# Designing a minibinder against the CbpM helical site

The most distinctive residue of this site is a phenylalanine on the target, touched by five different side chains of the starting binder. The target is the chaperone modulatory protein CbpM from an unclassified Bosea, and the binder is a 66-residue, three-helix minibinder. Every structure and every binding effect described here is a computer prediction; nothing was measured.

Target sequence: MMTFDVLIATMPEFQRSEVEDWIASDWVRPSKRSENWMFDDIDVARMRLIRDLRFDLRLDEHALPFVLHLLDQLYDARRGLHRVRKALENDVPEEIRAAMLMALLGSFPDDGQASETSN

Starting binder sequence: SDPEVRGAWPALKAGDNPASIRAGRRIRSQFRERAAESGSPRDRRIAELFAEAVDLYERRVRAAEQ

Here is the predicted structure of the unmutated complex.
Amino acid sequence: MMTFDVLIATMPEFQRSEVEDWIASDWVRPSKRSENWMFDDIDVARMRLIRDLRFDLRLDEHALPFVLHLLDQLYDARRGLHRVRKALENDVPEEIRAAMLMALLGSFPDDGQASETSN
Amino acid sequence: SDPEVRGAWPALKAGDNPASIRAGRRIRSQFRERAAESGSPRDRRIAELFAEAVDLYERRVRAAEQ
Repeated sequence: MMTFDVLIATMPEFQRSEVEDWIASDWVRPSKRSENWMFDDIDVARMRLIRDLRFDLRLDEHALPFVLHLLDQLYDARRGLHRVRKALENDVPEEIRAAMLMALLGSFPDDGQASETSN
Repeated sequence: SDPEVRGAWPALKAGDNPASIRAGRRIRSQFRERAAESGSPRDRRIAELFAEAVDLYERRVRAAEQ
């Protein structure tokens, strides 16, 4: 984790006022300790994605919050899946764990349409 | 640029799911077109990632309607 001052000093592609705007708009959500914002590797990766979307892919900046919100939903779903997968590996017999992991993999969004209620 | 794309975030906040789904599909097409034009592995990864995000959103909207 790094402080805001260290971030700006070590990553000159980021401007302080721009990052402050992103935090105020809820596009980046660093942790706050006392009166200092703290950035982890996930925060930095998100900031680089915002720059890529705006400058390299020329995404309309008014569409940016929509894109970030949907990506947040995907990331939250992926973290939930990872937590369930770890719990299954630690807490269940091997045969049950394998069957549940196969079922969870089939419900991930990259396999086309399946209602969550149809499994 | 495209009014549906620019209106995507307000439509999502307002709970206008059909408009939000249309906006998501249009942005997905824009990412796919950009990746095809550039041939960049990064652009392809972004397009694939957002396509997954749109698919998840559509599935969640469908589940909520039931």

That phenylalanine is target Phe66. In the starting model, binder Ala8, Trp9 and Leu12 on helix 1, Ile27 on helix 2 and Phe50 on helix 3 all packed against it. Binder Phe31 sat among target Leu53, Leu57, Leu59 and Val67, while binder Leu49, Ala53 and Leu56 lay along target Leu70, Leu71 and Leu74. Charges framed this greasy center: binder Arg42 paired with target Asp52 and Asp56, and binder Glu52 with target Arg78.

Each mutant below was built on the parent sequence, meaning the best design up to that point, and compared with it.

## Ser20→Thr/Tyr57→Phe

After Ser20→Thr/Tyr57→Phe, the predicted affinity for the target was higher. On helix 2, Ser20 had made only slight contact with target Phe66, whereas Thr20 packed against it. On helix 3, residue 57 rested on target Leu70 both before and after. The extra methyl group of threonine probably suited the phenylalanine, but the two substitutions were not separated. Both were carried forward.

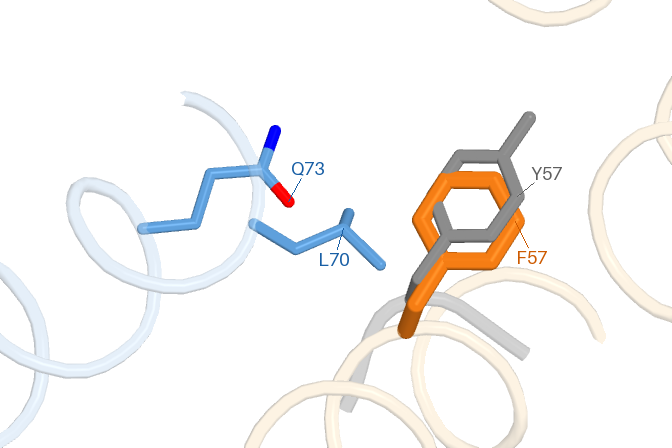
Binder Tyr57→Phe beside target Leu70 and Gln73, with the old side chain in gray, the new one in orange and the target's residues in blue. Only one of the repeated predictions is pictured each time, with dashes for its possible hydrogen bonds; the text follows the consensus of the predictions, so the two can differ.

## Ala8→Trp

Given Ala8→Trp, the binder was predicted to bind the target far worse. Helix 1 residue Ala8 packed on target Phe66 in the parent sequence, but the mutant could not be placed reliably on the target, so its new contacts are unknown. The likely problem was size, with a large indole replacing a single methyl group. The parent sequence was kept.

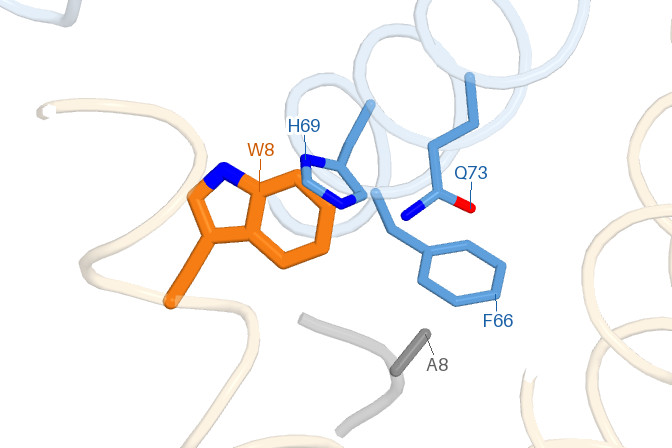
Binder Ala8→Trp, laid onto the earlier design's pose, with target Phe66, His69 and Gln73.

## Ala8→Leu/Ala53→Val

Applied to the parent sequence, Ala8→Leu/Ala53→Val strongly disfavored binding in the prediction. Ala8 had touched target Phe66, and Ala53, on helix 3, had packed on target Leu70, Leu71 and Leu74. The model gave no trustworthy placement for the double mutant. Added bulk is a plausible cause, as both replacements are larger than alanine, though the pair leaves the blame undivided. Neither was retained.

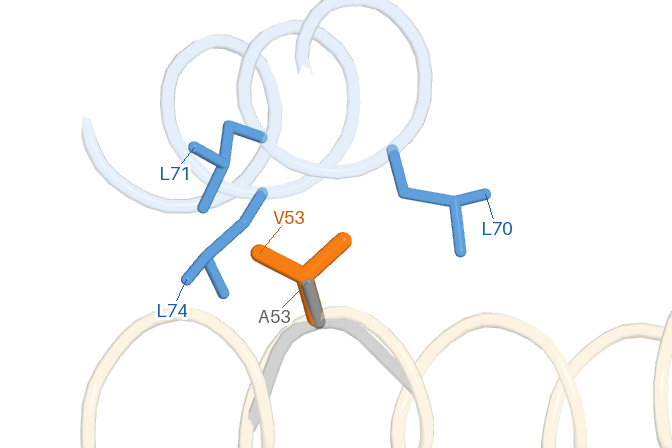
Binder Ala53→Val, laid onto the earlier design's pose, with target Leu70, Leu71 and Leu74.

## Phe31→Gln

With Phe31→Gln engineered into the binder, the target was predicted to find it a much looser partner. Phe31, on helix 2, had packed on target Leu53, Leu57, Leu59 and Val67. The mutant's binding pose was too uncertain to read. A polar amide was probably a poor substitute for an aromatic ring among four apolar side chains. The parent sequence stayed unchanged.

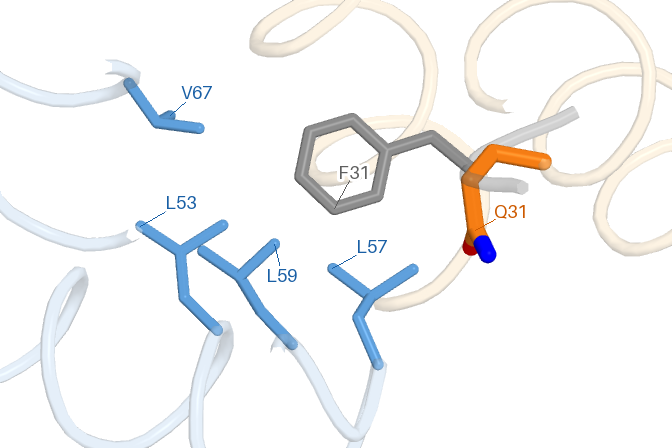
Binder Phe31→Gln, laid onto the earlier design's pose, with target Leu53, Leu57, Leu59 and Val67.

## Val5→Asp

Grafting Val5→Asp onto the parent sequence greatly loosened its predicted grip on the target. Val5, near the start of helix 1, had made only light contact with target Asp60 and Ala63, yet the model lost its confidence in where the mutant sat. Exchanging an apolar side chain for an acid near the target's own Asp60 may explain the loss. The substitution was dropped.

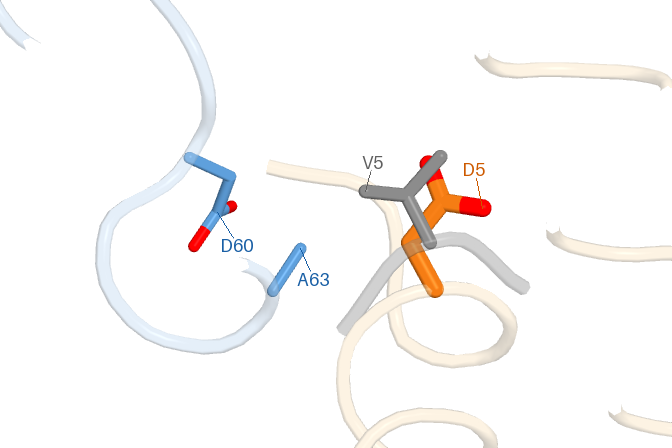
Binder Val5→Asp, laid onto the earlier design's pose, with target Asp60 and Ala63.

## Ala8→Lys/Gly24→Leu

The binder was altered by Ala8→Lys/Gly24→Leu, and its predicted grip on the target was much loosened. Ala8 had packed on target Phe66; Gly24, on helix 2, had only grazed the same residue. Once more, the mutant had no dependable pose. Both new side chains are far larger than those they replaced, which may have crowded the neighborhood of Phe66, but their effects cannot be told apart. The parent sequence carried on.

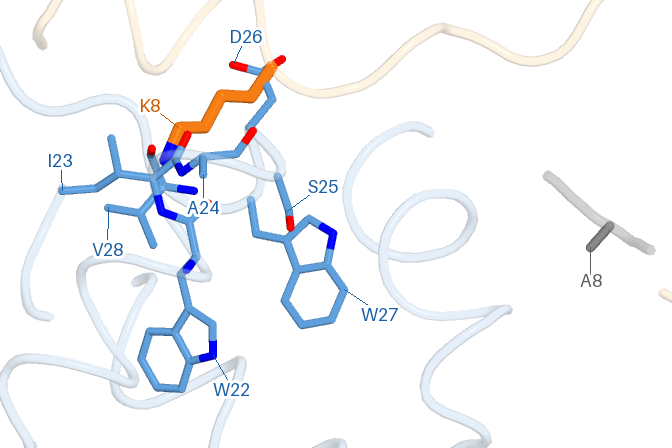
Binder Ala8→Lys, laid onto the earlier design's pose, with the target stretch from Trp22 to Val28.

## Phe31→Tyr/Glu52→Val

After Phe31→Tyr/Glu52→Val, the predicted affinity for the target was far lower. Phe31 had packed on target Leu53, Leu57, Leu59 and Val67, while Glu52, on helix 3, had packed on target Leu74 and formed a salt bridge with target Arg78. No reliable new interface emerged. Valine cannot pair with an arginine, which may have contributed, but the tyrosine could equally be responsible. Neither was kept.

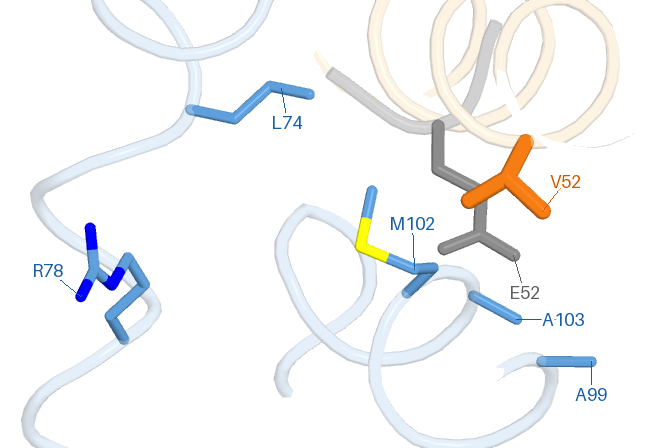
Binder Glu52→Val near target Leu74, Arg78, Ala99, Met102 and Ala103.

## Leu12→Ser/Leu56→Glu

Given Leu12→Ser/Leu56→Glu, the binder was predicted to bind the target far worse. Leu12, on helix 1, had packed on target Phe66 and His69; Leu56, on helix 3, on target Leu74 and Phe108. The mutant's position on the target was not predicted with confidence. Polar groups probably suited these largely apolar surroundings poorly, though which substitution did more harm is unresolved. The parent sequence was left alone.

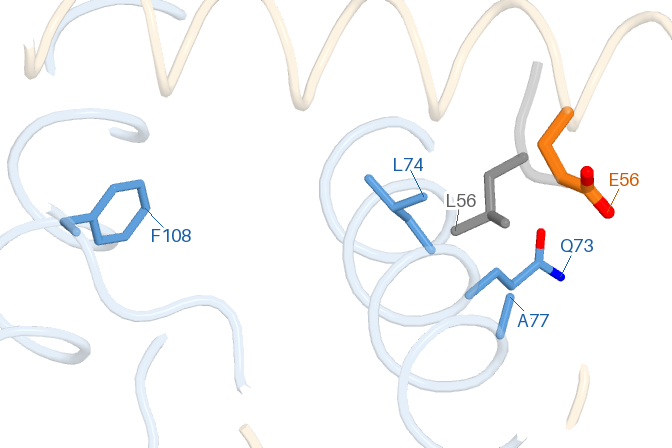
Binder Leu56→Glu near target Gln73, Leu74, Ala77 and Phe108.

## Asp43→Leu

Applied to the parent sequence, Asp43→Leu favored binding in the prediction. Asp43, on helix 3, had packed on target Leu57; Leu43 packed on Leu57 and also on target Asp52 and Asp56. Removing a negative charge close to two target acids, and adding an apolar side chain beside a leucine, probably helped. Elsewhere, binder Ile27 gained target Leu59 and binder Arg34 gained a hydrogen bond to the backbone of target Arg58, while binder Leu49 lost target Leu71, Leu74 and Tyr75. Leu43 joined the parent sequence.

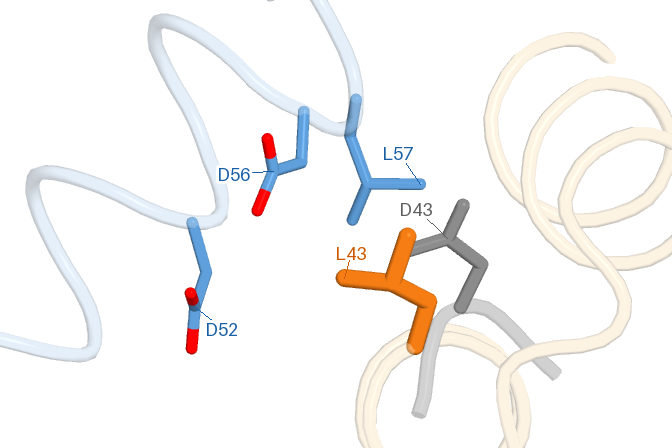
Binder Asp43→Leu with target Asp52, Asp56 and Leu57.

## Trp9→Phe

With Trp9→Phe engineered into the binder, the target was predicted to find it a practically unchanged partner. Trp9, on helix 1, had packed on target Pro65, Phe66 and His69; Phe9 held the first two and gave up His69. Keeping an aromatic ring against Pro65 and Phe66 was probably enough. Tryptophan remained in the parent sequence.

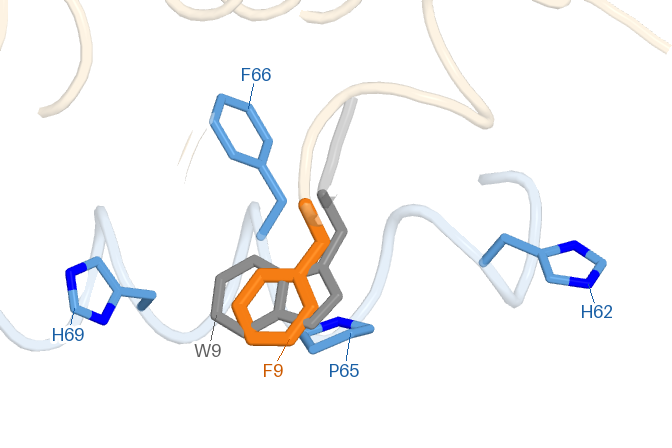
Binder Trp9→Phe with target His62, Pro65, Phe66 and His69.

## Phe31→Leu/Ala35→Val

Grafting Phe31→Leu/Ala35→Val onto the parent sequence left its predicted grip on the target about the same. Leu31 kept target Leu57 but lost Leu53, Leu59 and Val67, and residue 35 brushed Leu57 before and after. Binder Phe50 gained target Phe66, while Ile27 lost Leu59 and Ile46 lost Leu57. Leucine's apolar character may have made it tolerable where glutamine was not. The parent sequence was not replaced.

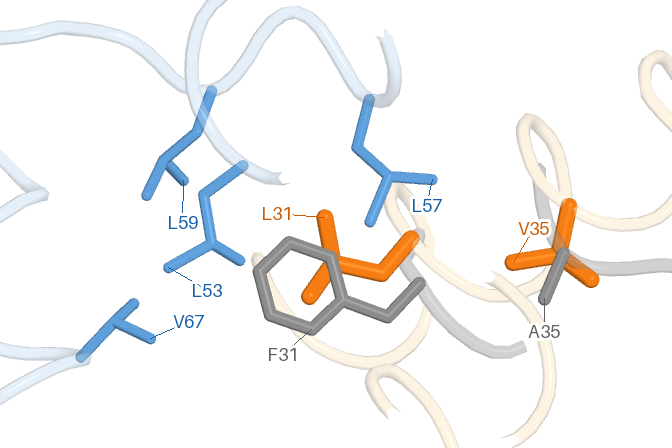
Binder Phe31→Leu and Ala35→Val near target Leu53, Leu57, Leu59 and Val67.

## Ala19→Arg/Gln66→Arg

The binder was altered by Ala19→Arg/Gln66→Arg, and its predicted grip on the target was kept much as it was. Residue 19, on helix 2, and residue 66, at the chain's end, had no lasting contact with the target in either version. Two added positive charges therefore had little to act on. Neither was adopted.

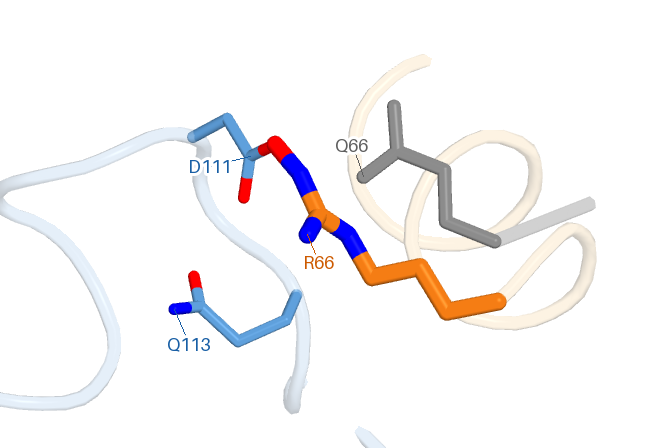
Binder Gln66→Arg near target Asp111 and Gln113.

## Arg6→Glu/Ile27→Leu

After Arg6→Glu/Ile27→Leu, the predicted affinity for the target was about the same. Arg6, on helix 1, had packed on target Asp60 and His62; Glu6 instead brought a like charge close to Asp60. Leu27 kept target Leu59 and Phe66 but lost Val67. The expected repulsion carried no visible cost, so charge alone may not account for the failure of aspartate at neighboring position 5. The parent sequence stood.

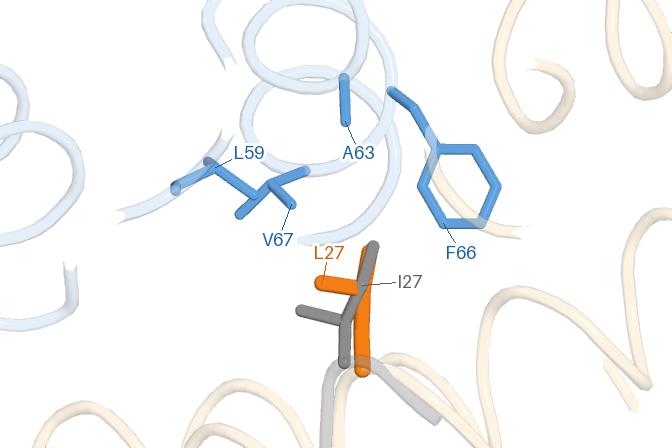
Binder Ile27→Leu with target Leu59, Ala63, Phe66 and Val67.

## Arg6→Tyr/Leu43→Ile

Given Arg6→Tyr/Leu43→Ile, the binder was predicted to bind the target no differently, within a narrow margin. Tyr6 kept target His62 but not Asp60, and Ile43 packed on the same Asp52, Asp56 and Leu57 as leucine had. Isoleucine is similar in size and equally apolar, which fits the small effect. Arg6 and Leu43 were retained.

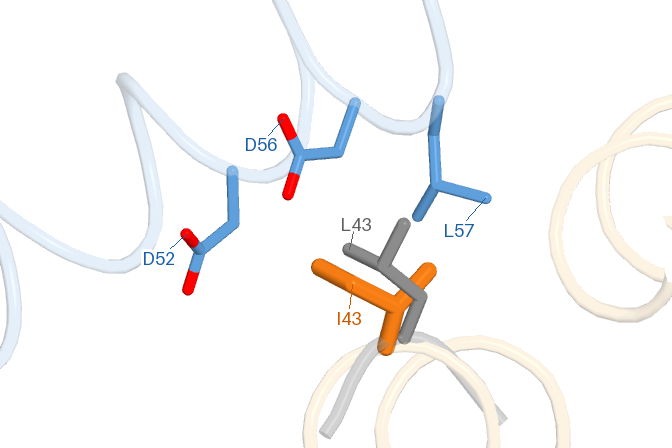
Binder Leu43→Ile with target Asp52, Asp56 and Leu57, the old binder laid onto the new pose.

## Ile27→Leu

Applied to the parent sequence, Ile27→Leu alone was close to binding-neutral in the prediction. Leu27 again held target Leu59 and Phe66 without Val67, and binder Arg60 gained a hydrogen bond to target Gln73. The two side chains are isomers, so a small difference is unsurprising. Isoleucine stayed.

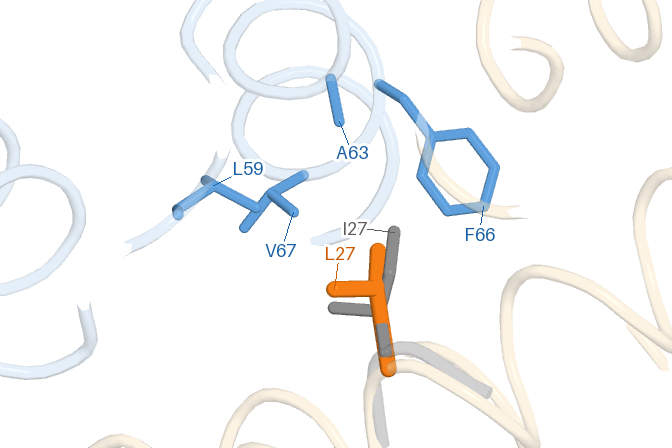
Binder Ile27→Leu, tested alone, with target Leu59, Ala63, Phe66 and Val67.

## Val54→Leu/Arg60→Ala

With Val54→Leu/Arg60→Ala engineered into the binder, the target was predicted to find it much the same partner. Residue 54 touched target Leu70 only lightly in both versions, and Ala60 gave up Arg60's faint contacts with target Gln73 and Ala77. Binder Phe50 exchanged target Leu71 for Phe66. Both positions, on helix 3, probably lie at the edge of the interface. The parent sequence was unchanged.

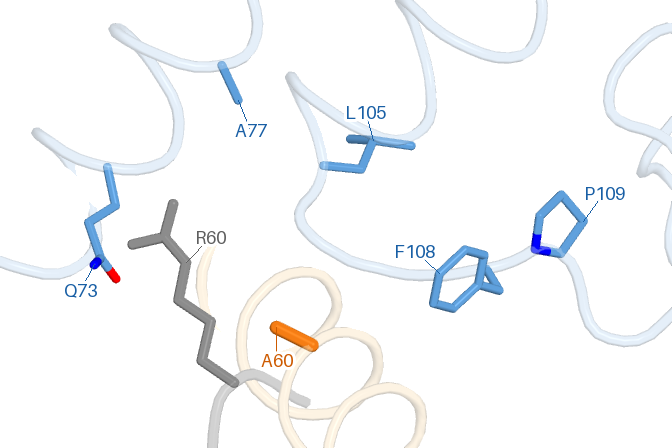
Binder Arg60→Ala near target Gln73, Ala77, Leu105, Phe108 and Pro109.

## Ile27→Phe/Leu56→Tyr

Grafting Ile27→Phe/Leu56→Tyr onto the parent sequence greatly loosened its predicted grip on the target. Yet Phe27 kept target Leu59, Phe66 and Val67 and added Ala63, while Tyr56 kept Leu74 and added Gln73, Ala77 and Phe108. Binder Val5, Ala23 and Leu49 gained contacts too. The contacts do not explain this result, and the two substitutions were not separated. Neither was accepted.

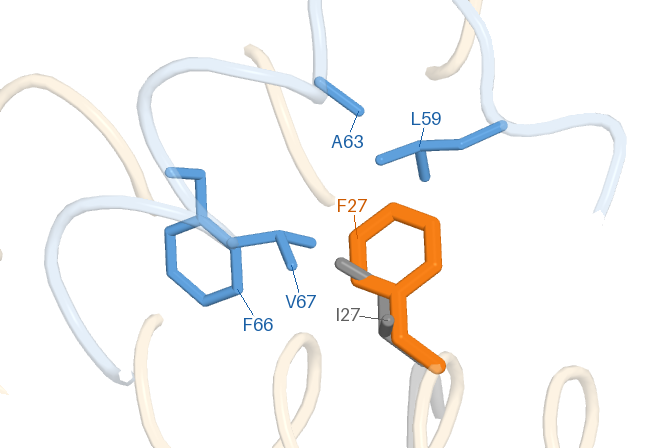
Binder Ile27→Phe with target Leu59, Ala63, Phe66 and Val67.

## The final design

The best design overall was the starting binder with Ser20→Thr, Tyr57→Phe and Asp43→Leu. Its predicted binding was far better than the starting binder's, and its modelled interface was confident.

Final binder sequence: SDPEVRGAWPALKAGDNPATIRAGRRIRSQFRERAAESGSPRLRRIAELFAEAVDLFERRVRAAEQ

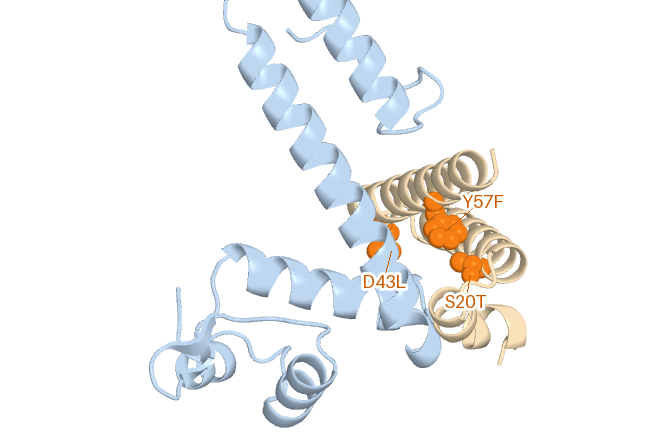
The whole final complex, with the target in pale blue, the binder in pale orange and the side chains that differ from the start as orange spheres.

## What this target wants from a binder

The predictions favor an apolar core around target Phe66 and its neighboring leucines. Binder position 31 should stay apolar: glutamine alone was costly, tyrosine failed in company, and leucine was tolerated alongside another change. Position 27 accepts isoleucine or leucine, while phenylalanine there is doubtful. Position 9 wants an aromatic ring, and either tryptophan or phenylalanine served.

Position 8 should stay small. Tryptophan alone was very damaging, and leucine and lysine failed in pairs. Valine is the safer choice at position 5, and leucine at positions 12 and 56, although the evidence for those two comes only from paired substitutions. Threonine at 20 and phenylalanine at 57 are favored together, with their shares unknown.

Near target Asp52 and Asp56, the predictions favor leucine or isoleucine at position 43 over aspartate, beside Arg42, which pairs with both acids and was never varied. Glu52 is worth keeping opposite target Arg78, though its value was not isolated. Positions 6, 19, 54, 60 and 66 look more forgiving. Above all, avoid bulk at position 8 and polar groups in the apolar core, and do not judge a substitution by its number of contacts alone.